The target is an ASCH domain-containing protein.

Target sequence: MKALTVQQPWAWAIMHGGKTIENRTQNWKYRGPLAIHAGARWSDRGAVSEVVDDAWAKHGGGRVRWDRLGFPMGAIVGVVDLVDVHPESGCCTPWGESAYVEHGGRERRRIVHLVLENPRPLPAPYPCSGALGLWTPPQDIVDHLVTESAGIG

Starting minibinder sequence: MTFDEELEEMSAEELVLLAYRLFMQGMTDEAIERVFRALKKKGKSKKQADGMLKNVIKKEFGKLSSEKQKQRLFSILAKAYE

The two are predicted to dock like this:
């Protein structure tokens, strides 16, 4: 099982907010169970995102303004299925972002959409360190995640 | 307005529902405990709070079916009343 570290509130959006697309620049070949690790750092871009605000209004605390101290950090928060990875092409709204390569010949890698399905939140966050990119949790953590995700339904 | 300031303006019924919703949304035990402490500050006894939480769970029938999750949520409430 692979894991991906995602800053809050984006990790919440994946597990609870209906976020089906994660935006990255690496075209990974892995498909299958993906542990979502909430990073140690908060995303200021996520905090002001209208899409996240709409998701929070729909799925979260309603009118109560969220406080970043209430989101789990530095922990695995659940498991999803990574079912597809494709380059951005004006697709996957509202969660899929459209990076545009500006004129000047200097091109970064285009955004790829990681298509996520079947979010299975853990009953409690599992504290652990994250890593950059797609990483492999220690086997004892993987065994815990398999047990907890199968038992939750 | 801060999270704590919003809590102070909420009714006891709204606080219990919020605690339940934050629990279902994977918020930290500490955040949920803060909501239950606000309920305590409104003068609700632990027995009253337990009863109110049981009622919210019944109204949200089918959404919180795990006995482990129910026990965890009530333990957070109990911790707020220590």
């Amino acid at each position: 099982m692979k894991a991906l570290t995602v800053q809050q509130p984006w990790a919440w959006a994946i597990m609870h907010g209906g976020k089906t697309i994660e935006n990255r620049t690496q075209n990974w070949k892995y498909r299958g169970p993906l542990a979502i690790h909430a990073g140690a750092r908060w995303s200021d871009r996520g905090a002001v995102s209208e899409v996240v605000d709409d998701a929070w209004a729909k799925h979260g605390g309603g009118r109560v303004r969220w406080d970043r101290l209430g989101f789990p950090m530095g922990a695995i928060v659940g498991v999803v299925d990574l079912v597809d990875v494709h380059p951005e092409s004006g697709c996957c709204t509202p969660w899929g972002e459209s990076a545009y390569v500006e004129h000047g010949g200097r091109e970064r890698r285009r955004i790829v959409h990681l298509v996520l399905e079947n979010p299975r939140p853990l009953p409690a966050p599992y504290p652990c360190s994250g890593a950059l990119g797609l990483w492999t949790p220690p086997q004892d953590i993987v065994d815990h995640l398999v047990t907890e995700s199968a038992g939750i339904g | 307005m801060t999270f704590d300031e919003e809590l102070e303006e909420m009714s006891a019924e709204e606080l219990v529902l919020l605690a339940y919703r934050l629990f279902m949304q994977g918020m930290t035990d500490e955040a949920i405990e803060r909501v239950f402490r606000a309920l305590k500050k409104k003068g609700k006894s632990k027995k009253q709070a337990d009863g109110m939480l049981k009622n919210v769970i019944k109204k949200e029938f089918g959404k919180l079916s795990s006995e482990k999750q129910k026990q965890r949520l009530f333990s957070i409430l109990a911790k707020a009343y220590e």

Nothing here has been measured in an assay: every structure and every effect on binding is a model's prediction.

So here's the deal with the F3V variant: it is predicted to bind the target better. In the binder's first helix, F3 lies against V64 and D67 of a target loop. Valine meets the target's W66 instead, and binder residues L22 and M27 also come into contact with that tryptophan, although a few contacts elsewhere are lost. The smaller side chain may leave room for nonpolar groups to gather around the W66 ring. We carry F3V forward, and this variant becomes the parent sequence, our reference until something beats it.

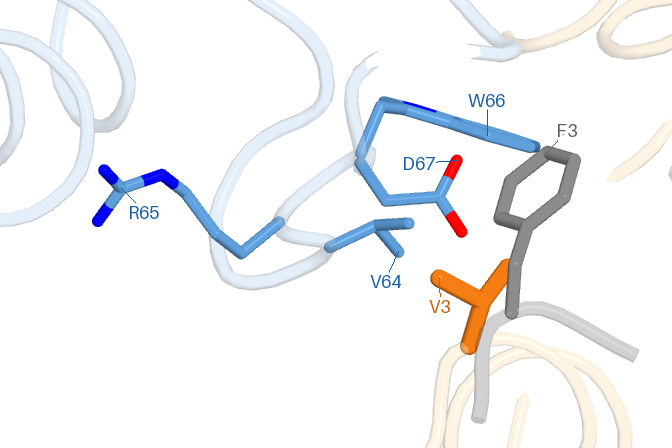
F3V near target V64, R65, W66 and D67, with the old side chain in gray, the new one in orange and target residues in blue. Each close-up shows one of several predicted models, with close polar atoms joined by dashes; the discussion ignores those that don't recur across predictions.

Once S65T is introduced, the modelled interaction between this binder and the target persists essentially unaltered. Position 65 sits in a binder loop, where neither serine nor threonine makes lasting contact with the target, so the extra methyl group has no obvious partner. We keep serine.

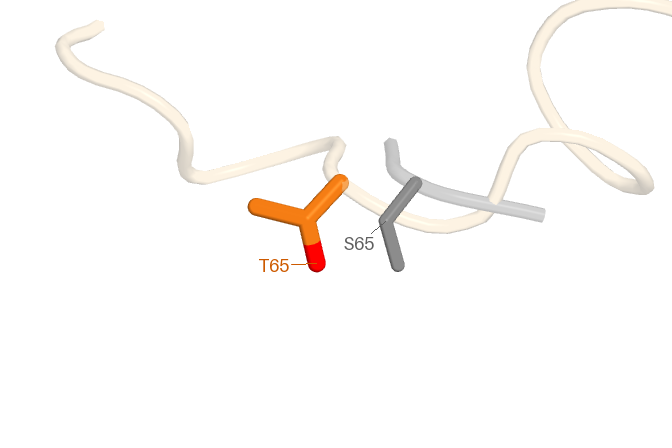
S65T, with no target residue near enough to be drawn.

Should the binder carry E9N, its predicted affinity for the target will hold roughly steady. E9, in the first helix, forms a salt bridge with the target's R63, which the neutral asparagine only grazes. That charge pair apparently contributes little, and the parent sequence stays as it is.

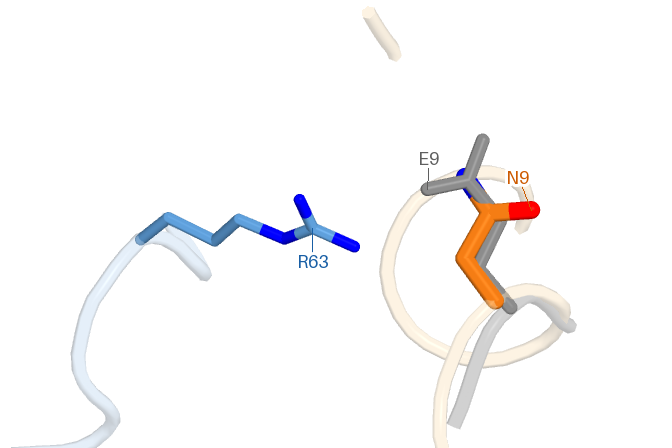
E9N beside target R63.

So here's the deal with the variant combining E9L and A31E: it is predicted to bind much worse. Leucine gives up the salt bridge to target R63. In the binder's third helix, A31 rests against target W66, whereas glutamate sits by G70, and binder residues V3, L22 and M27 all lose W66 too. Since E9N shed the salt bridge harmlessly, I suspect the charge arriving beside a nonpolar cluster, but neither edit is tested alone. Both are dropped.

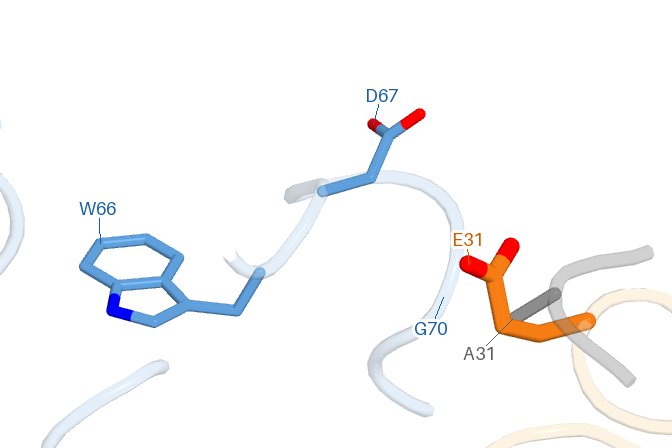
A31E with target W66, D67 and G70.

Once L18Y is introduced, the predicted interaction with the target strengthens. Leucine, in the binder's second helix, touches only target G61. Tyrosine stretches along G61, G62, V64 and W66, and hydrogen bonds to both W66 and the backbone of V64. Glycines leave a loop's backbone exposed, so a flat ring with a polar tip plausibly suits this surface. L18Y joins the parent sequence.

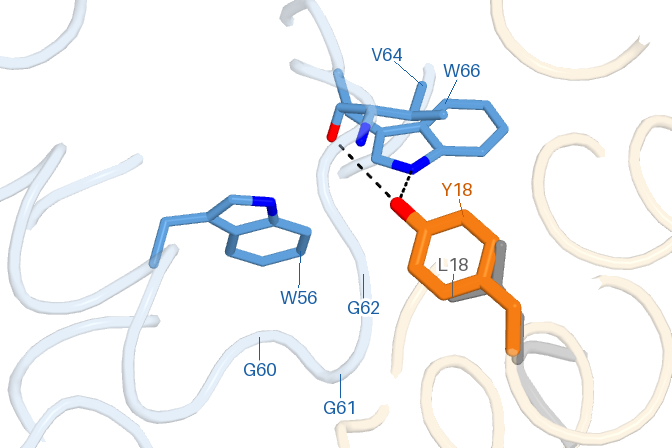
L18Y among target W56, G60, G61, G62, V64 and W66.

Should the binder carry T28S and Q69S, its predicted affinity will fall. T28, in a binder loop, hydrogen bonds to the backbone of target L69 and G70 and nestles against G70 and F71. Serine keeps the bonds to G70 and the contact with F71, but loses the rest. In the fifth helix, shortening Q69 leaves it scarcely reaching target P123. The binder also shifts its position on the target, so we cannot divide the blame, and we keep neither edit.

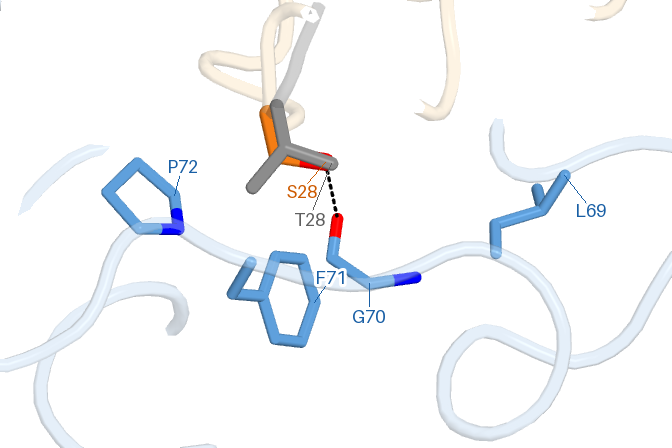
T28S with target L69, G70, F71 and P72.

So here's the deal with the K59E variant: it is expected to bind worse. Neither residue at this position in the binder's fourth helix makes sustained contact with the target. Farther away, binder Y18 loses contact with target G62 and W66, and binder R21 with G61, but the contacts don't tell us why a charge reversal here would do that. Lysine stays.

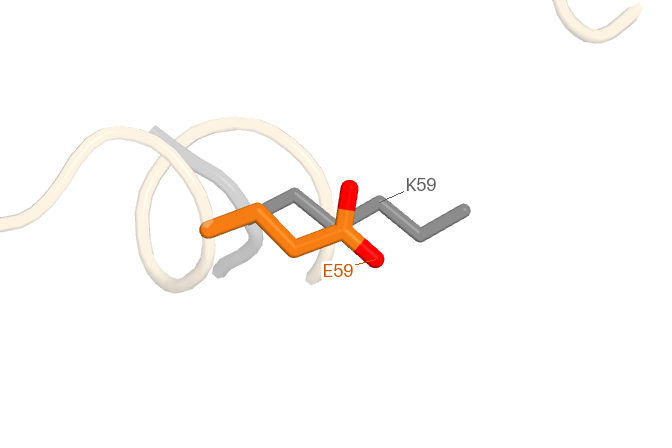
K59E, with no target residue within drawing range.

Once A12P and Q25F are introduced, the computed interaction strengthens. Position 12, in the binder's second helix, stays clear of the target with either residue. Further along that helix, Q25 hydrogen bonds to target W12 and the backbone of H59. Phenylalanine gives up those bonds, retains the backbone bond to H16, and settles against W12, H16, W56 and G60. An aromatic ring among aromatic neighbors is an appealing explanation, though proline could also help by stiffening the helix near its start. The edits arrive together, and both enter the parent sequence.

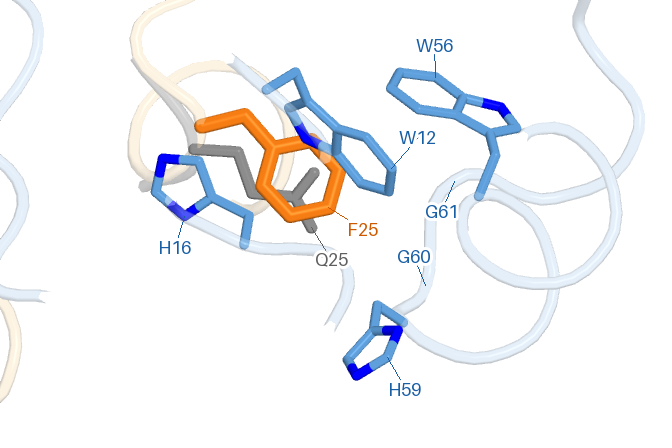
Q25F among target W12, H16, W56, H59, G60 and G61.

Should the binder carry L22Y, its modelled affinity will fall. L22, in the second helix, touches target W56 and W66. Tyrosine keeps W56 and adds a hydrogen bond to the backbone of R65, but loses W66, as does the binder's neighboring Y18. The larger ring probably disturbs the fit around that tryptophan, at a cost the new bond cannot repay. We keep leucine.

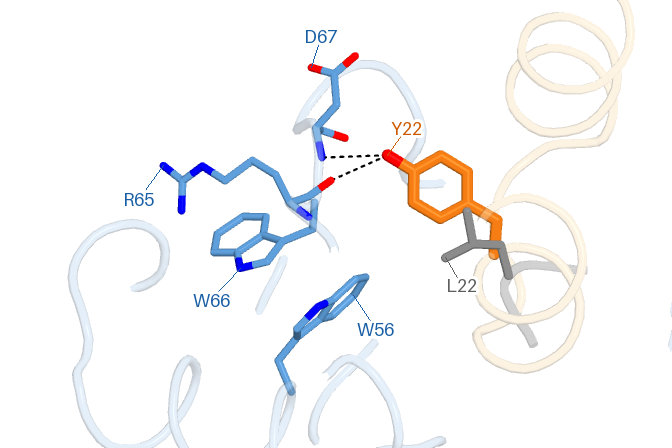
L22Y with target W56, R65, W66 and D67.

So here's the deal with T28S on its own: the variant is predicted to bind much worse. Serine still bonds to the backbone of target L69, and the backbone-to-backbone link with G70 survives. Gone are the other hydrogen bond to G70 and the snug contact with G70 and F71. Threonine's methyl group likely fills space and helps orient the hydroxyl. Serine has now fared worse in two different backgrounds, and threonine stays.

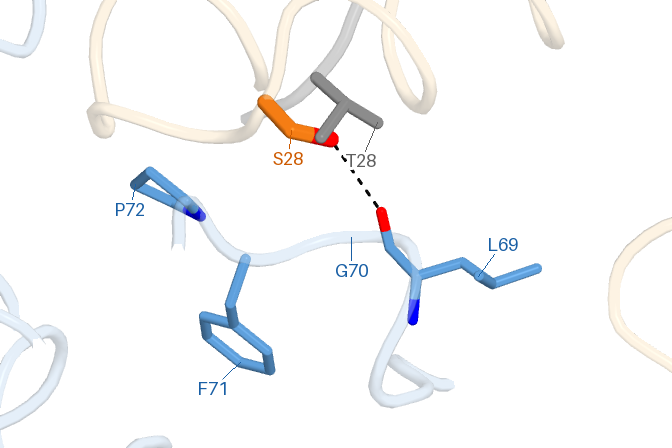
T28S beside target L69, G70, F71 and P72.

Once F25L is introduced, the predicted interaction weakens sharply. Phenylalanine sits among target W12, H16, W56 and G60; with leucine, the binder can no longer be placed reliably, so we have no new contacts to read. Being hydrophobic is apparently not enough here, and leucine may lack the reach and flat face that this site rewards. The parent sequence keeps F25.

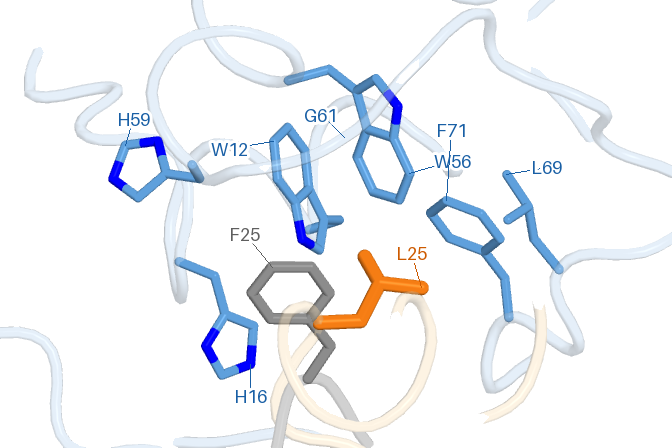
F25L with target W12, H16, W56, H59, G61, L69 and F71.

Should the binder carry Y18F and M27A, its predicted affinity will fall. Without the hydroxyl, the ring at position 18 loses its hydrogen bonds to target G61 and W66, and lies against W56, G61, G62 and V64. In the binder's loop, M27 spans target W56, W66, G70 and F71, while alanine reaches only F71. New contacts between the binder's first helix and target R68, including a salt bridge, do not compensate. Each edit removes contact with W66, so either could be responsible, and both are discarded.

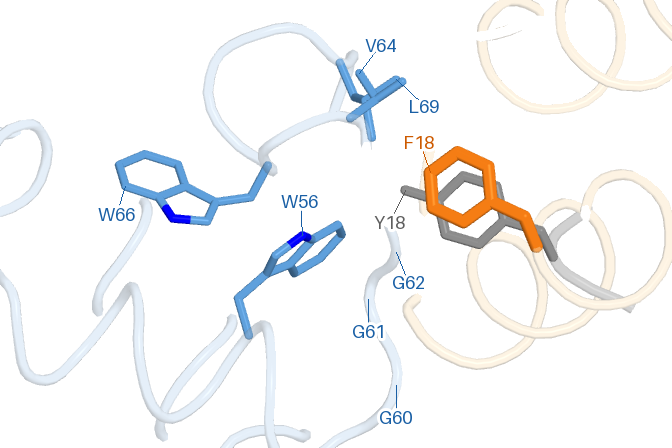
Y18F among target W56, G60, G61, G62, V64, W66 and L69.

So here's the deal with the V3T variant: it is expected to bind much worse. Threonine has almost the shape of valine, with a hydroxyl replacing a methyl, yet it holds neither of valine's contacts with target V64 and W66. Binder Y18 loses its hydrogen bonds to G61 and W66 as well. Taken with F3V, this suggests that the position needs a side chain both compact and nonpolar. Valine stays.

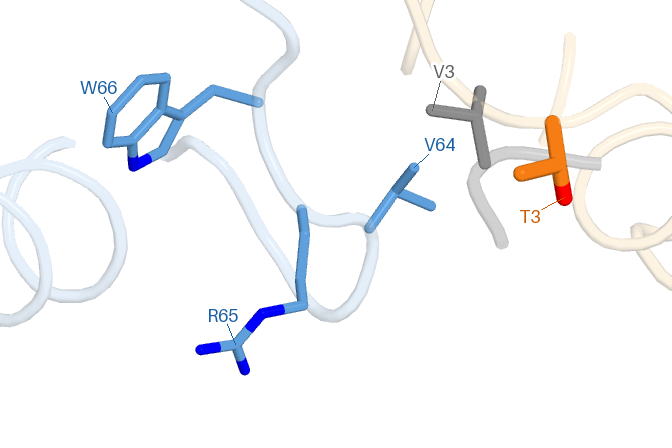
V3T near target V64, R65 and W66.

Once Y18W is introduced, the modelled interaction weakens greatly. Tryptophan still touches target G61 and W66 and bonds to the G61 backbone, but it loses the contact with V64 and the hydrogen bond to W66. Binder residues V3 and T28 also lose some of their hold. The double ring may be too bulky, or put its polar group in an unsuitable place. We retain tyrosine.

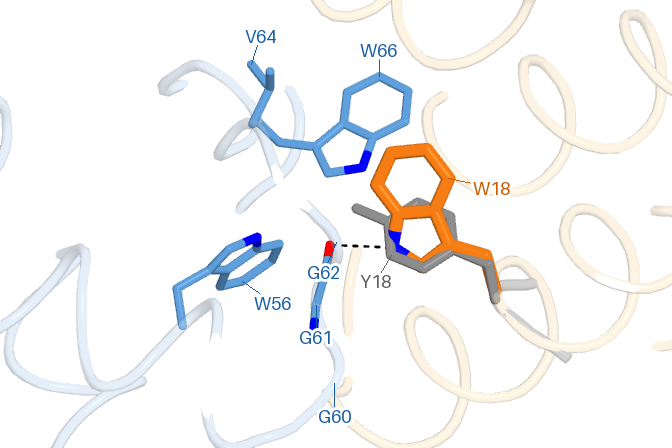
Y18W with target W56, G60, G61, G62, V64 and W66.

Should the binder carry E6L and F25K, its predicted affinity will fall steeply. In the parent sequence, E6 of the first helix leans on target V64, and F25 occupies the aromatic site. This variant has no dependable bound structure to inspect. A charged lysine seems a poor replacement for that ring, and F25L already points to a sensitive position, but E6L may contribute too. Neither edit is kept.

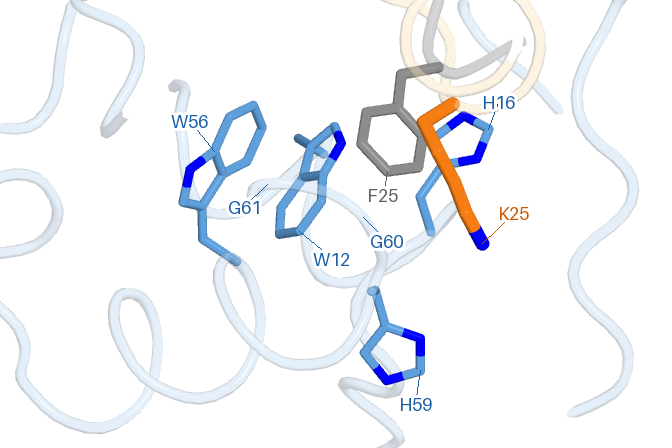
F25K among target W12, H16, W56, H59, G60 and G61.

So here's the deal with the Q69P variant: it is predicted to bind worse. Glutamine and proline both touch target P123, so the contacts don't explain the loss. Proline lacks a backbone amide hydrogen and might strain the binder's fifth helix. We keep glutamine.

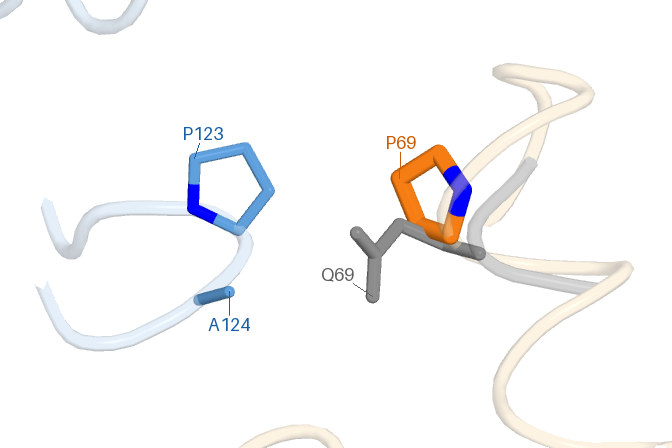
Q69P beside target P123 and A124.

The best design overall therefore carries F3V, A12P, L18Y and Q25F. It is predicted to bind far better than the starting design, and its interface is modelled with confidence.

Final sequence: MTVDEELEEMSPEELVLYAYRLFMFGMTDEAIERVFRALKKKGKSKKQADGMLKNVIKKEFGKLSSEKQKQRLFSILAKAYE

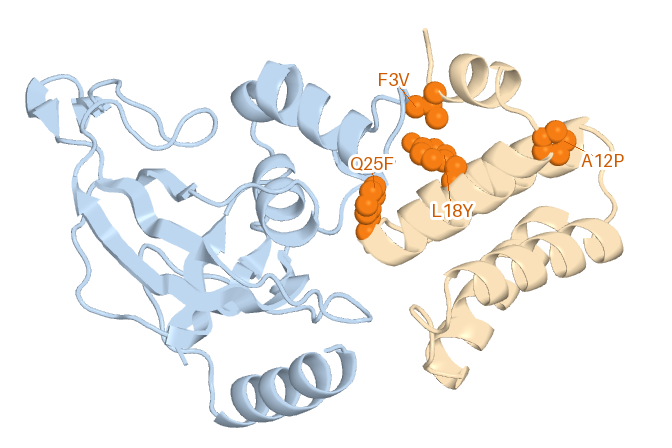
The whole final complex, with the target in pale blue, the binder in pale orange and the side chains that differ from the start as orange spheres.

So what does this target want? The predictions favor a close, largely nonpolar fit around its W66 and W56. On the binder, that means a compact valine at position 3, leucine at 22 and tyrosine at 18, whose ring and hydroxyl both appear to engage the glycine-rich loop. They favor phenylalanine at 25, facing target W12, H16 and W56, and threonine at 28, bonding to the backbone of L69 and G70. Methionine at 27 and alanine at 31 look worth keeping, though each is changed only alongside another edit.

The predictions argue against a polar group at binder position 3, tryptophan at 18, tyrosine at 22, leucine at 25, serine at 28, glutamate at 59 and proline at 69, and more tentatively against charge at 25 or 31. The salt bridge to target R63 seems dispensable. Above all, they favor preserving the fit around the target's aromatic residues, even when an edit offers a new hydrogen bond or salt bridge in exchange.